A tryptophan in a loop, near a strand and a lysine-bearing helix, marks the site where a nanobody meets its target, a Lar family restriction alleviation protein from Enterobacteriaceae.

Target sequence: MSELAKCPDCGQSPSIKVRSRGMNWGSAEIRCSNGCPNWRVGFSFPPGGESAARKDLEKKWKMLVEEAAQ

Starting nanobody: EVQLVESGGGVVQPGRSLRLSCAASGFTIRDYIMHWVRQAPGKGLEWIGNIQSDGSTDYNPSLKSLVTISRDDSTNTLYLQMNSLRAEDTAIYYCARNGYFEGGREEDEPYWGKGTLVTVSS

This is the structural model for those sequences.
């Protein structure tokens, strides 16, 4: 939670939502809390993949923020 | 057209190993998070694990010692290696591709494979 990089456009901390849907694909999303349009990323995941999806998404967010610094 | 076609299933004896394949077409497998999921008769879906774009893997803790996921980018194929098979490993095995979105980009949809049946029986 405290380890997520801040939004490069506005400096606000991002929010993360993970939603399981039983036997249907779930969704995981990180986005700028201020709604900056370039700063949202999400994955769908199969049933049972919630923890892996959160971990993968946090990794992807970090990579995207680091790439923007270049 | 996105397609995922599993193969390598069949009847195997307990204690044996089996490698399943998932041939992908219509997209580049390295660009997505790929999953293996199984469904035993009368049961819900059980996530086995995934492999990410950079090749890193994550596994269901209860299966981690028995399974290995790998990918061959040159043939666009995903693999599941299963060892020390038991009767409870009898299931339909599916590969799956995640859906993905980033910023304002069009969302990529998730897809299930067609499934391959593994029966572990003496």
């Amino acid at each position: 939670m405290s380890e997520l990089a801040k939004c490069p456009d506005c400096g606000q901390s991002p929010s993360i939502k993970v939603r399981s849907r039983g036997m249907n694909w779930g969704s995981a999303e990180i986005r700028c809390s201020n709604g900056c349009p370039n700063w949202r990323v999400g994955f769908s995941f199969p049933p049972g993949g919630e923890s892996a999806a959160r971990k993968d998404l946090e990794k992807k967010w970090k990579m995207l923020v680091e790439e923007a610094a270049q | 057209e996105v397609q995922l076609v599993e193969s390598g299933g069949g009847v195997v004896q307990p204690g044996r190993s089996l490698r399943l394949s998932c041939a992908a077409s219509g997209f580049t497998i390295r660009d997505y998070i790929m999953h293996w999921v199984r469904q035993a008769p009368g049961k819900g879906l059980e996530w086995i694990g995934n492999i990410q774009s950079d090749g890193s893997t994550d596994y269901n803790p209860s299966l981690k010692s028995l399974v290995t996921i790998s990918r061959d980018d040159s043939t666009n194929t995903l693999y599941l290696q299963m060892n020390s098979l038991r009767a409870e490993d009898t299931a339909i095995y599916y590969c799956a591709r995640n859906g993905y979105f980033e910023g304002g980009r069009e969302e990529d949809e998730p897809y299930w494979g067609k499934g391959t049946l593994v029966t572990v029986s003496s």

Every interface here is a computer model, and every effect on binding is predicted from those models rather than measured. Residues are numbered sequentially along each chain, not by an antibody scheme.

At the start, the binder's CDR3 runs along the target strand from R40 to S44, its CDR2 faces the helix carrying target K55, D56 and K59, and its framework covers target W25, P46 and P47. Each design mutates the parent sequence, meaning the best binder so far.

The first design combines H to Y at position 35, N to W at 98, F to V at 101 and P to Q at 110, and is predicted to diminish binding greatly. In the parent, binder F101 lies across target E29, R40, V41 and G42. Valine would cover less of that surface, but the mutant cannot be placed reliably, so the cause stays open.

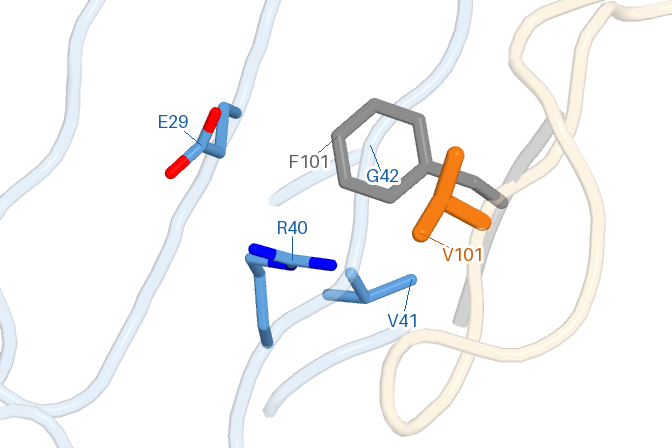
F to V at position 101, with the old side chain gray, the new one orange, and target E29, R40, V41 and G42 blue. These views use one predicted model apiece and draw its polar contacts as dashes; the text counts only contacts that most of the models share.

Mutating I to Y at position 33, N to H at 50, D to W at 54 and F to D at 101 is also predicted to diminish binding sharply. No dependable model of the complex emerges. The mutations put several contacts at risk, including binder N50's hydrogen bond to target D56 and binder D54's salt bridge with target K59.

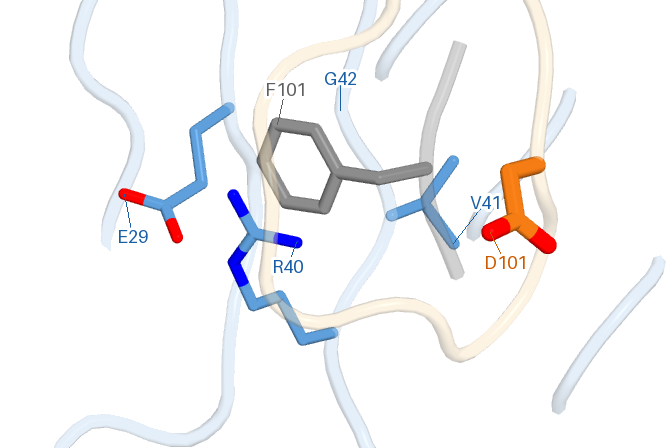
F to D at position 101, beside target E29, R40, V41 and G42.

With I to R at position 33, F to Y at 101, E to Y at 102 and P to D at 110, predicted binding again diminishes steeply. The binder's placement is uncertain. Charges may be poorly suited to spots where binder I33 touched target F43 and binder P110 touched target W25.

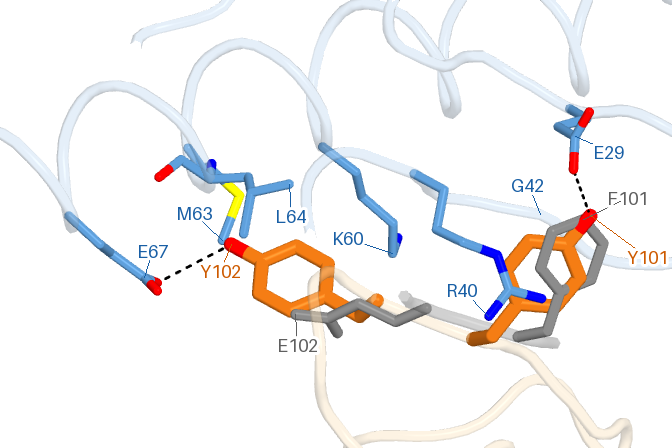
F to Y at position 101 and E to Y at 102, near target E29, R40 and L64.

Pairing S to T at position 53 with F to Y at 101 is predicted to boost binding. Binder Y101 keeps the old ring's contacts and adds a hydrogen bond to target E29, while position 53 has no lasting contact before or after. Tyrosine is the likelier contributor, though neither mutation is tested alone. Both enter the parent sequence.

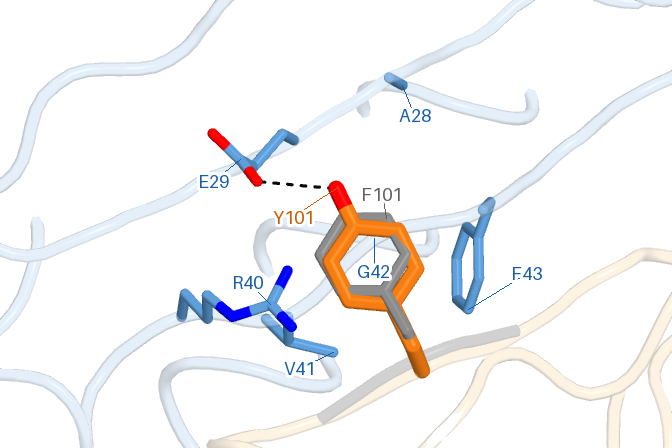
F to Y at position 101, among target E29, R40, V41 and G42.

A single mutation, N to S at position 98, boosts predicted binding further and is kept. The asparagine only brushed target residues F43 to P46, whereas serine hydrogen-bonds to the backbone of target S44. Its short side chain seems to put a hydroxyl at just the distance the strand requires.

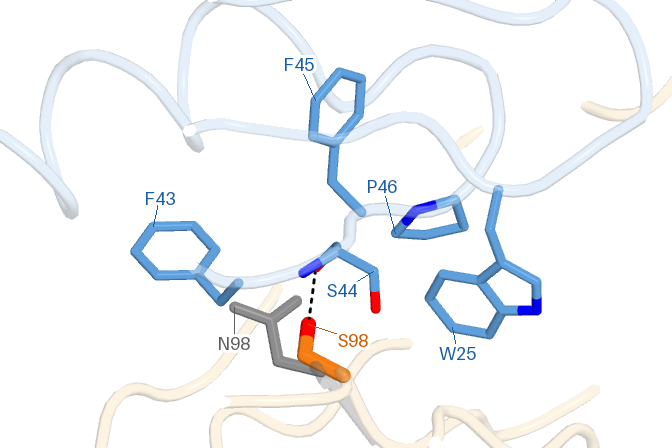
N to S at position 98, beside target F43, S44 and F45.

Changing Y to Q at position 101 leaves predicted binding about level, so tyrosine stays. Glutamine gives up the contacts with target E29 and V41 but still rests on R40 and keeps the backbone bond to G42. Neither the ring nor its hydrogen bond appears essential.

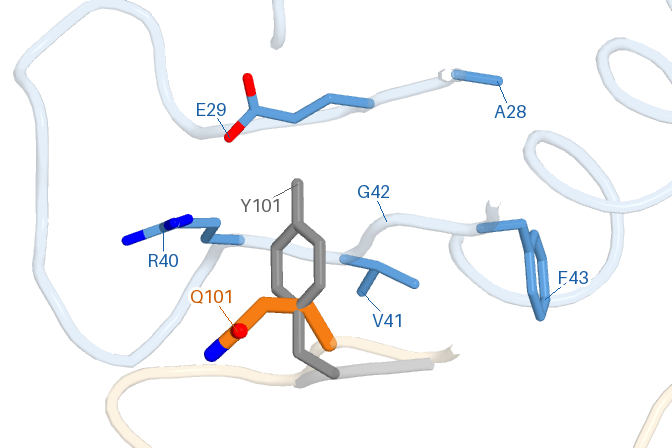
Y to Q at position 101, with target E29, R40, V41 and G42.

Together, Q to D at position 52, G to L at 104, D to E at 108 and P to H at 110 are predicted to boost binding. Binder D52 replaces a hydrogen bond to target K59 with salt bridges to K59 and K60, which may outweigh its closeness to the target's negative D56. Binder L104 settles against target P37, binder H110 adds a hydrogen bond to target S44, and position 108 stays out of steady contact. The credit cannot be divided, and all four join the parent sequence.

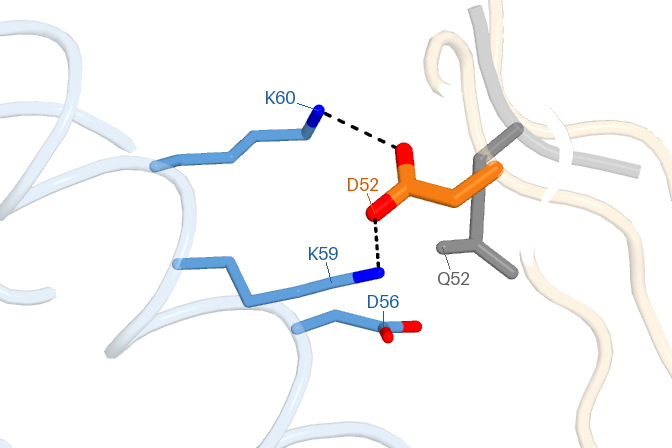
Q to D at position 52, facing target D56, K59 and K60.

A design with A to F at position 96 and E to Y at 102 is predicted to diminish binding severely. Binder A96 touched only target W25, whereas phenylalanine also reaches S44, F45 and P46. Binder H110 loses its hydrogen bond, and position 102 stays on target V41. Crowding at 96 is a plausible cause: more contact need not mean better fit.

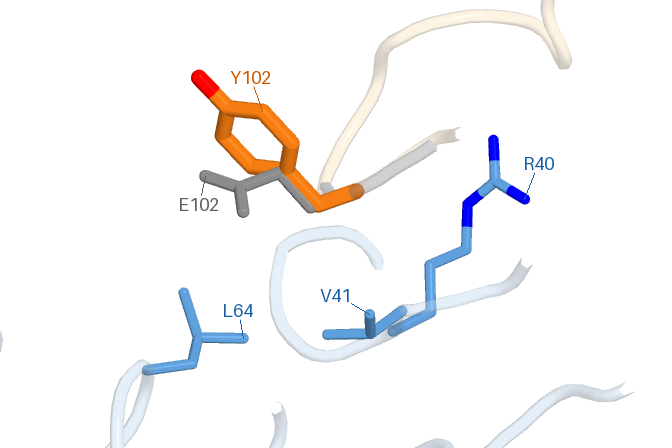
E to Y at position 102, near target R40, V41 and L64.

Introducing T to E at position 53 and D to N at 58 makes little difference to predicted binding, and neither is kept. Binder E53 gains a salt bridge to target K60 as binder D52 loses its own. Binder N58 trades a salt bridge with target K55 for hydrogen bonds to K55 and D56. These exchanges may simply cancel.

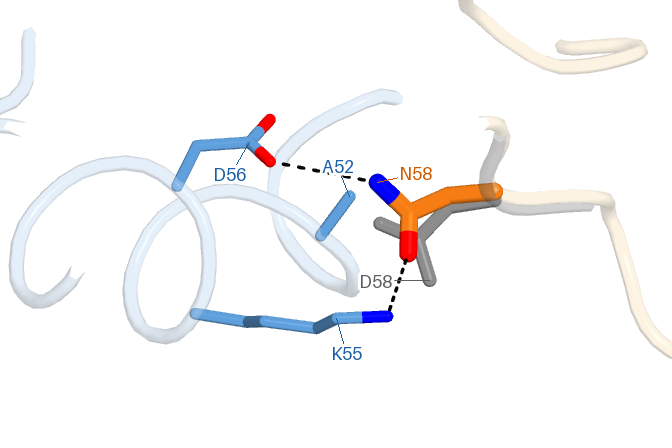
D to N at position 58, beside target A52, K55 and D56.

The combination of I to T at position 33, Y to M at 100, E to I at 102 and L to T at 104 is predicted to diminish binding. The smaller T33 loses isoleucine's packing against target F43 and only grazes K60, while binder H110 parts from target S44. Either loss could matter.

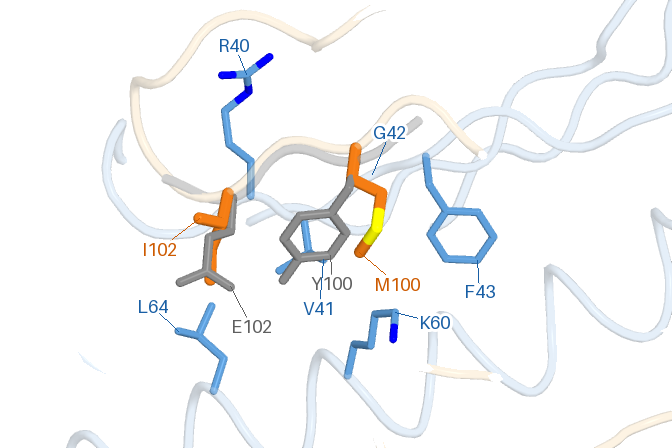
Y to M at position 100 and E to I at 102, with target V41, F43, K60 and L64.

When E to I at position 102 accompanies H to A at 110, predicted binding diminishes. Binder I102 adds a contact with target L64. Binder A110 still meets target W25 but no longer reaches S44, suggesting that alanine is too small here.

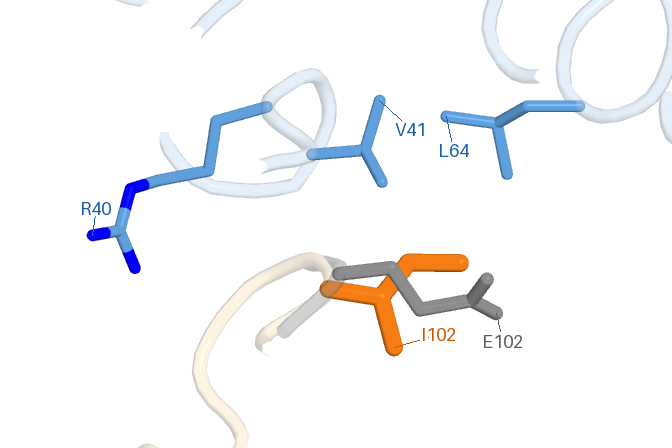
E to I at position 102, beside target R40, V41 and L64.

Mutating E to D at position 102 and G to Y at 103 is likewise predicted to diminish binding. The tyrosine lies against target N38 and L64, but glycine's backbone hydrogen bonds to target R40 disappear, and binder L104 leaves target P37. A new bond from binder D102 to target R40 apparently does not compensate.

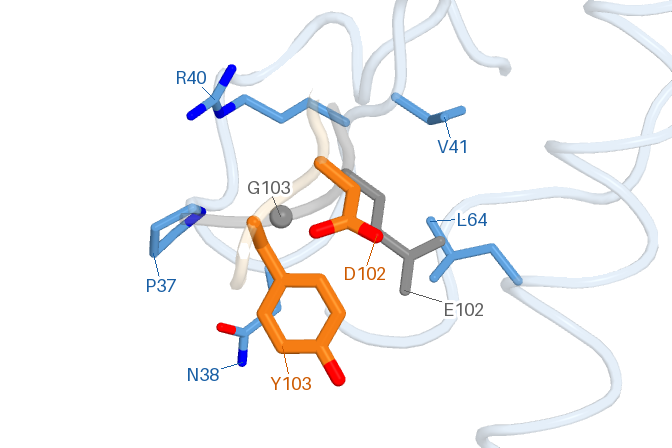
E to D at position 102 and G to Y at 103, near target N38, R40 and L64.

On its own, E to I at position 102 is predicted to leave binding much as it was, and is not adopted. Isoleucine keeps the contact with target V41 and adds L64, while binder Y100 slips off target K60. This points to alanine at 110 as the likely liability in the earlier pair.

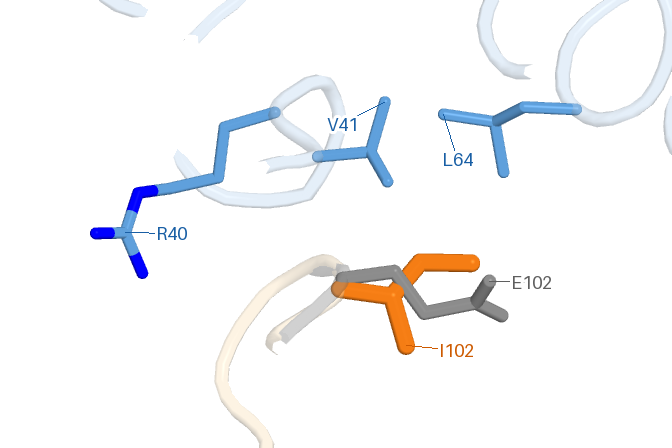
E to I at position 102, with target R40, V41 and L64.

Combining R to K at position 97 with S to D at 98 diminishes predicted binding. Either residue at 97 only skims target W25. Binder D98 loses serine's bond to the target S44 backbone and sets a charge against the nonpolar target F43, probably the costlier change.

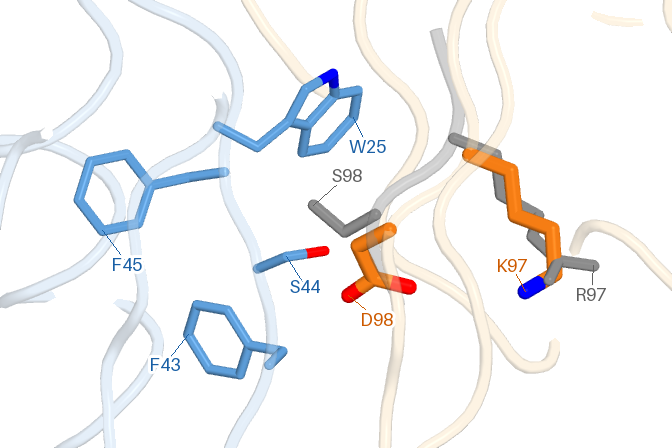
R to K at position 97 and S to D at 98, beside target W25, F43 and S44.

Taken alone, G to Y at position 103 is predicted to diminish binding. This time the backbone bonds to target R40 survive and the ring adds contacts with target N38, W39 and L64, so the contacts do not explain the loss. The loop may need a backbone shape that glycine adopts most easily.

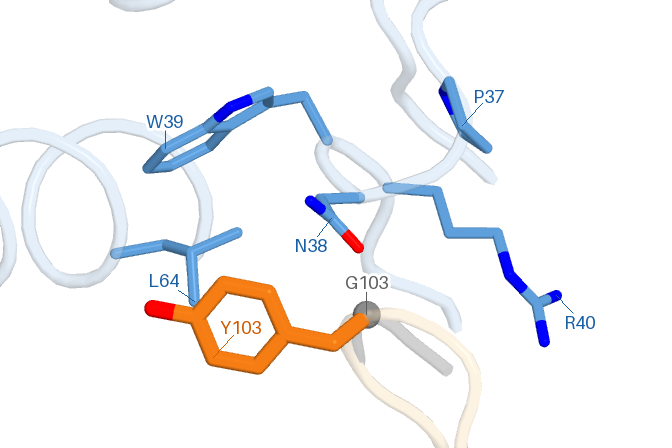
G to Y at position 103, among target N38, W39, R40 and L64.

With Y to M at position 100 and H back to P at 110, predicted binding holds steady and the parent sequence stands. Methionine makes only glancing contact where tyrosine lay against target V41 and K60. Proline covers target W25 and S44 without histidine's hydrogen bond, so filling that space may matter more than the bond.

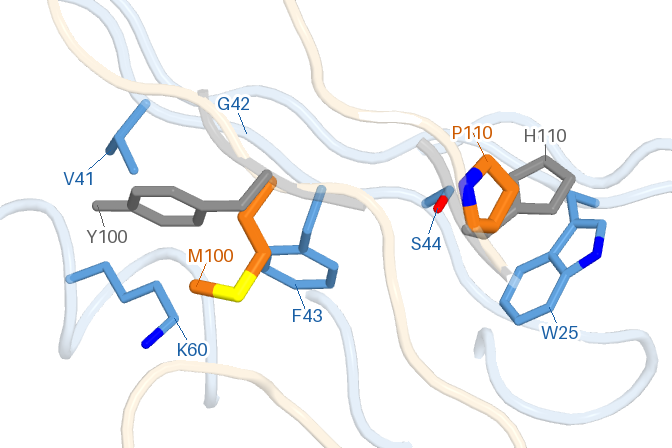
Y to M at position 100 and H to P at 110, with target W25, V41, S44 and K60.

The mutation G to P at position 103 is predicted to diminish binding drastically. Proline touches target N38 and R40, but the backbone hydrogen bonds to R40 are gone. Its rigid ring and missing amide hydrogen probably prevent it from pairing with the strand.

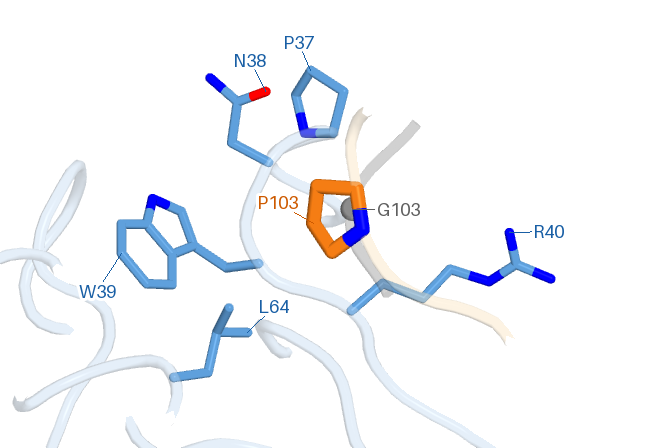
G to P at position 103, near target P37, N38 and R40.

Changing S to D at position 56 has no clear effect on predicted binding and is not retained. A hydrogen bond to target K59 becomes salt bridges with K55 and K59. Other binder aspartates already engage both lysines, so another may add little.

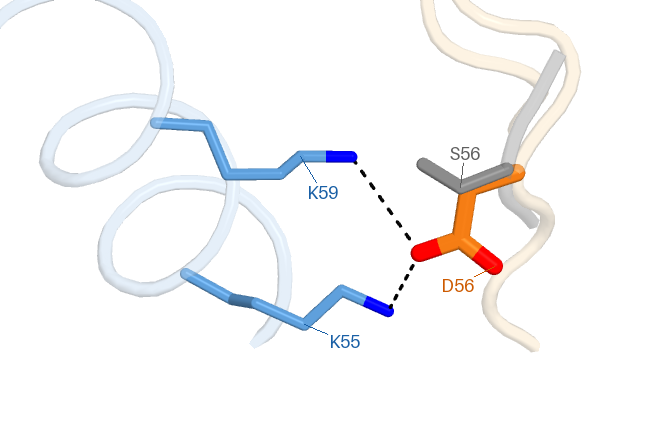
S to D at binder position 56, facing target K55 and K59.

A design carrying only H to L at position 35 is predicted to diminish binding greatly. Leucine keeps the contact with target P46 and adds W25, but binder L45, H110 and W112 lose interactions with target M23, S44 and P46, respectively. Replacing a flat, polar ring with a branched side chain may shift how the framework sits.

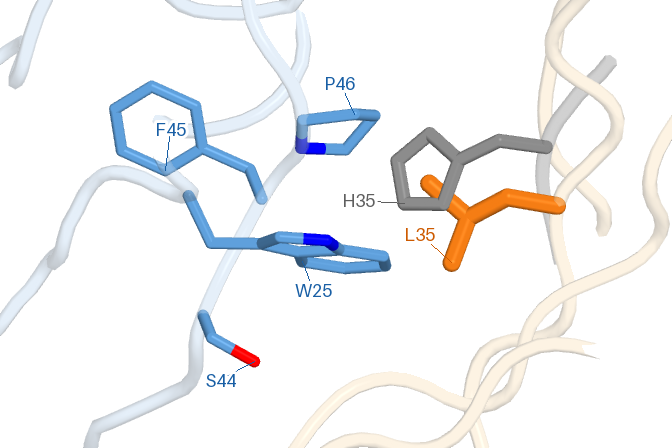
H to L at position 35, beside target W25, S44, F45 and P46.

The best design overall carries D52, T53, S98, Y101, L104, E108 and H110. Together these mutations are predicted to boost binding greatly over the start, and the interface is modelled with confidence.

Final nanobody: EVQLVESGGGVVQPGRSLRLSCAASGFTIRDYIMHWVRQAPGKGLEWIGNIDTDGSTDYNPSLKSLVTISRDDSTNTLYLQMNSLRAEDTAIYYCARSGYYEGLREEEEHYWGKGTLVTVSS

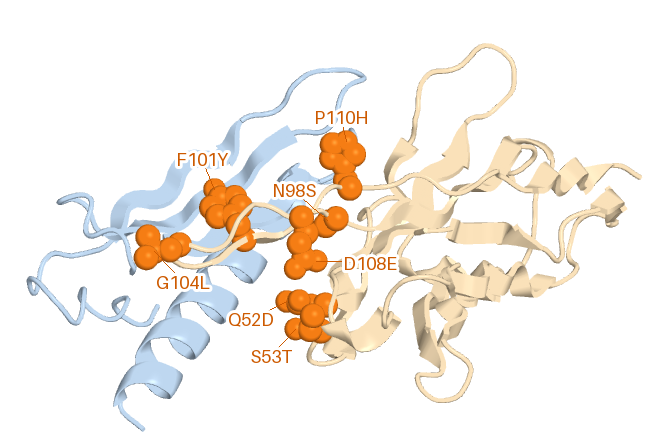
The final complex, with the target pale blue, the binder pale orange and side chains that differ from the start as orange spheres.

Along the target strand, the predictions favor a CDR3 that hydrogen-bonds to the backbone: serine at 98 for target S44, tyrosine or glutamine at 101 for target G42, and glycine at 103 for target R40. Tyrosine and especially proline at 103 are best avoided, whereas 102 accepts glutamate or isoleucine. Opposite target K55, K59 and K60, they favor an acidic CDR2, with aspartates at 52, 54 and 58 in the best design, though further negative charge brings no clear gain.

Around target W25 and P46, the predictions favor preserving the fit of binder H35, A96 and W112, with histidine or proline at 110. Leucine at 35 is disfavored, as probably are a bulky ring at 96 and alanine at 110.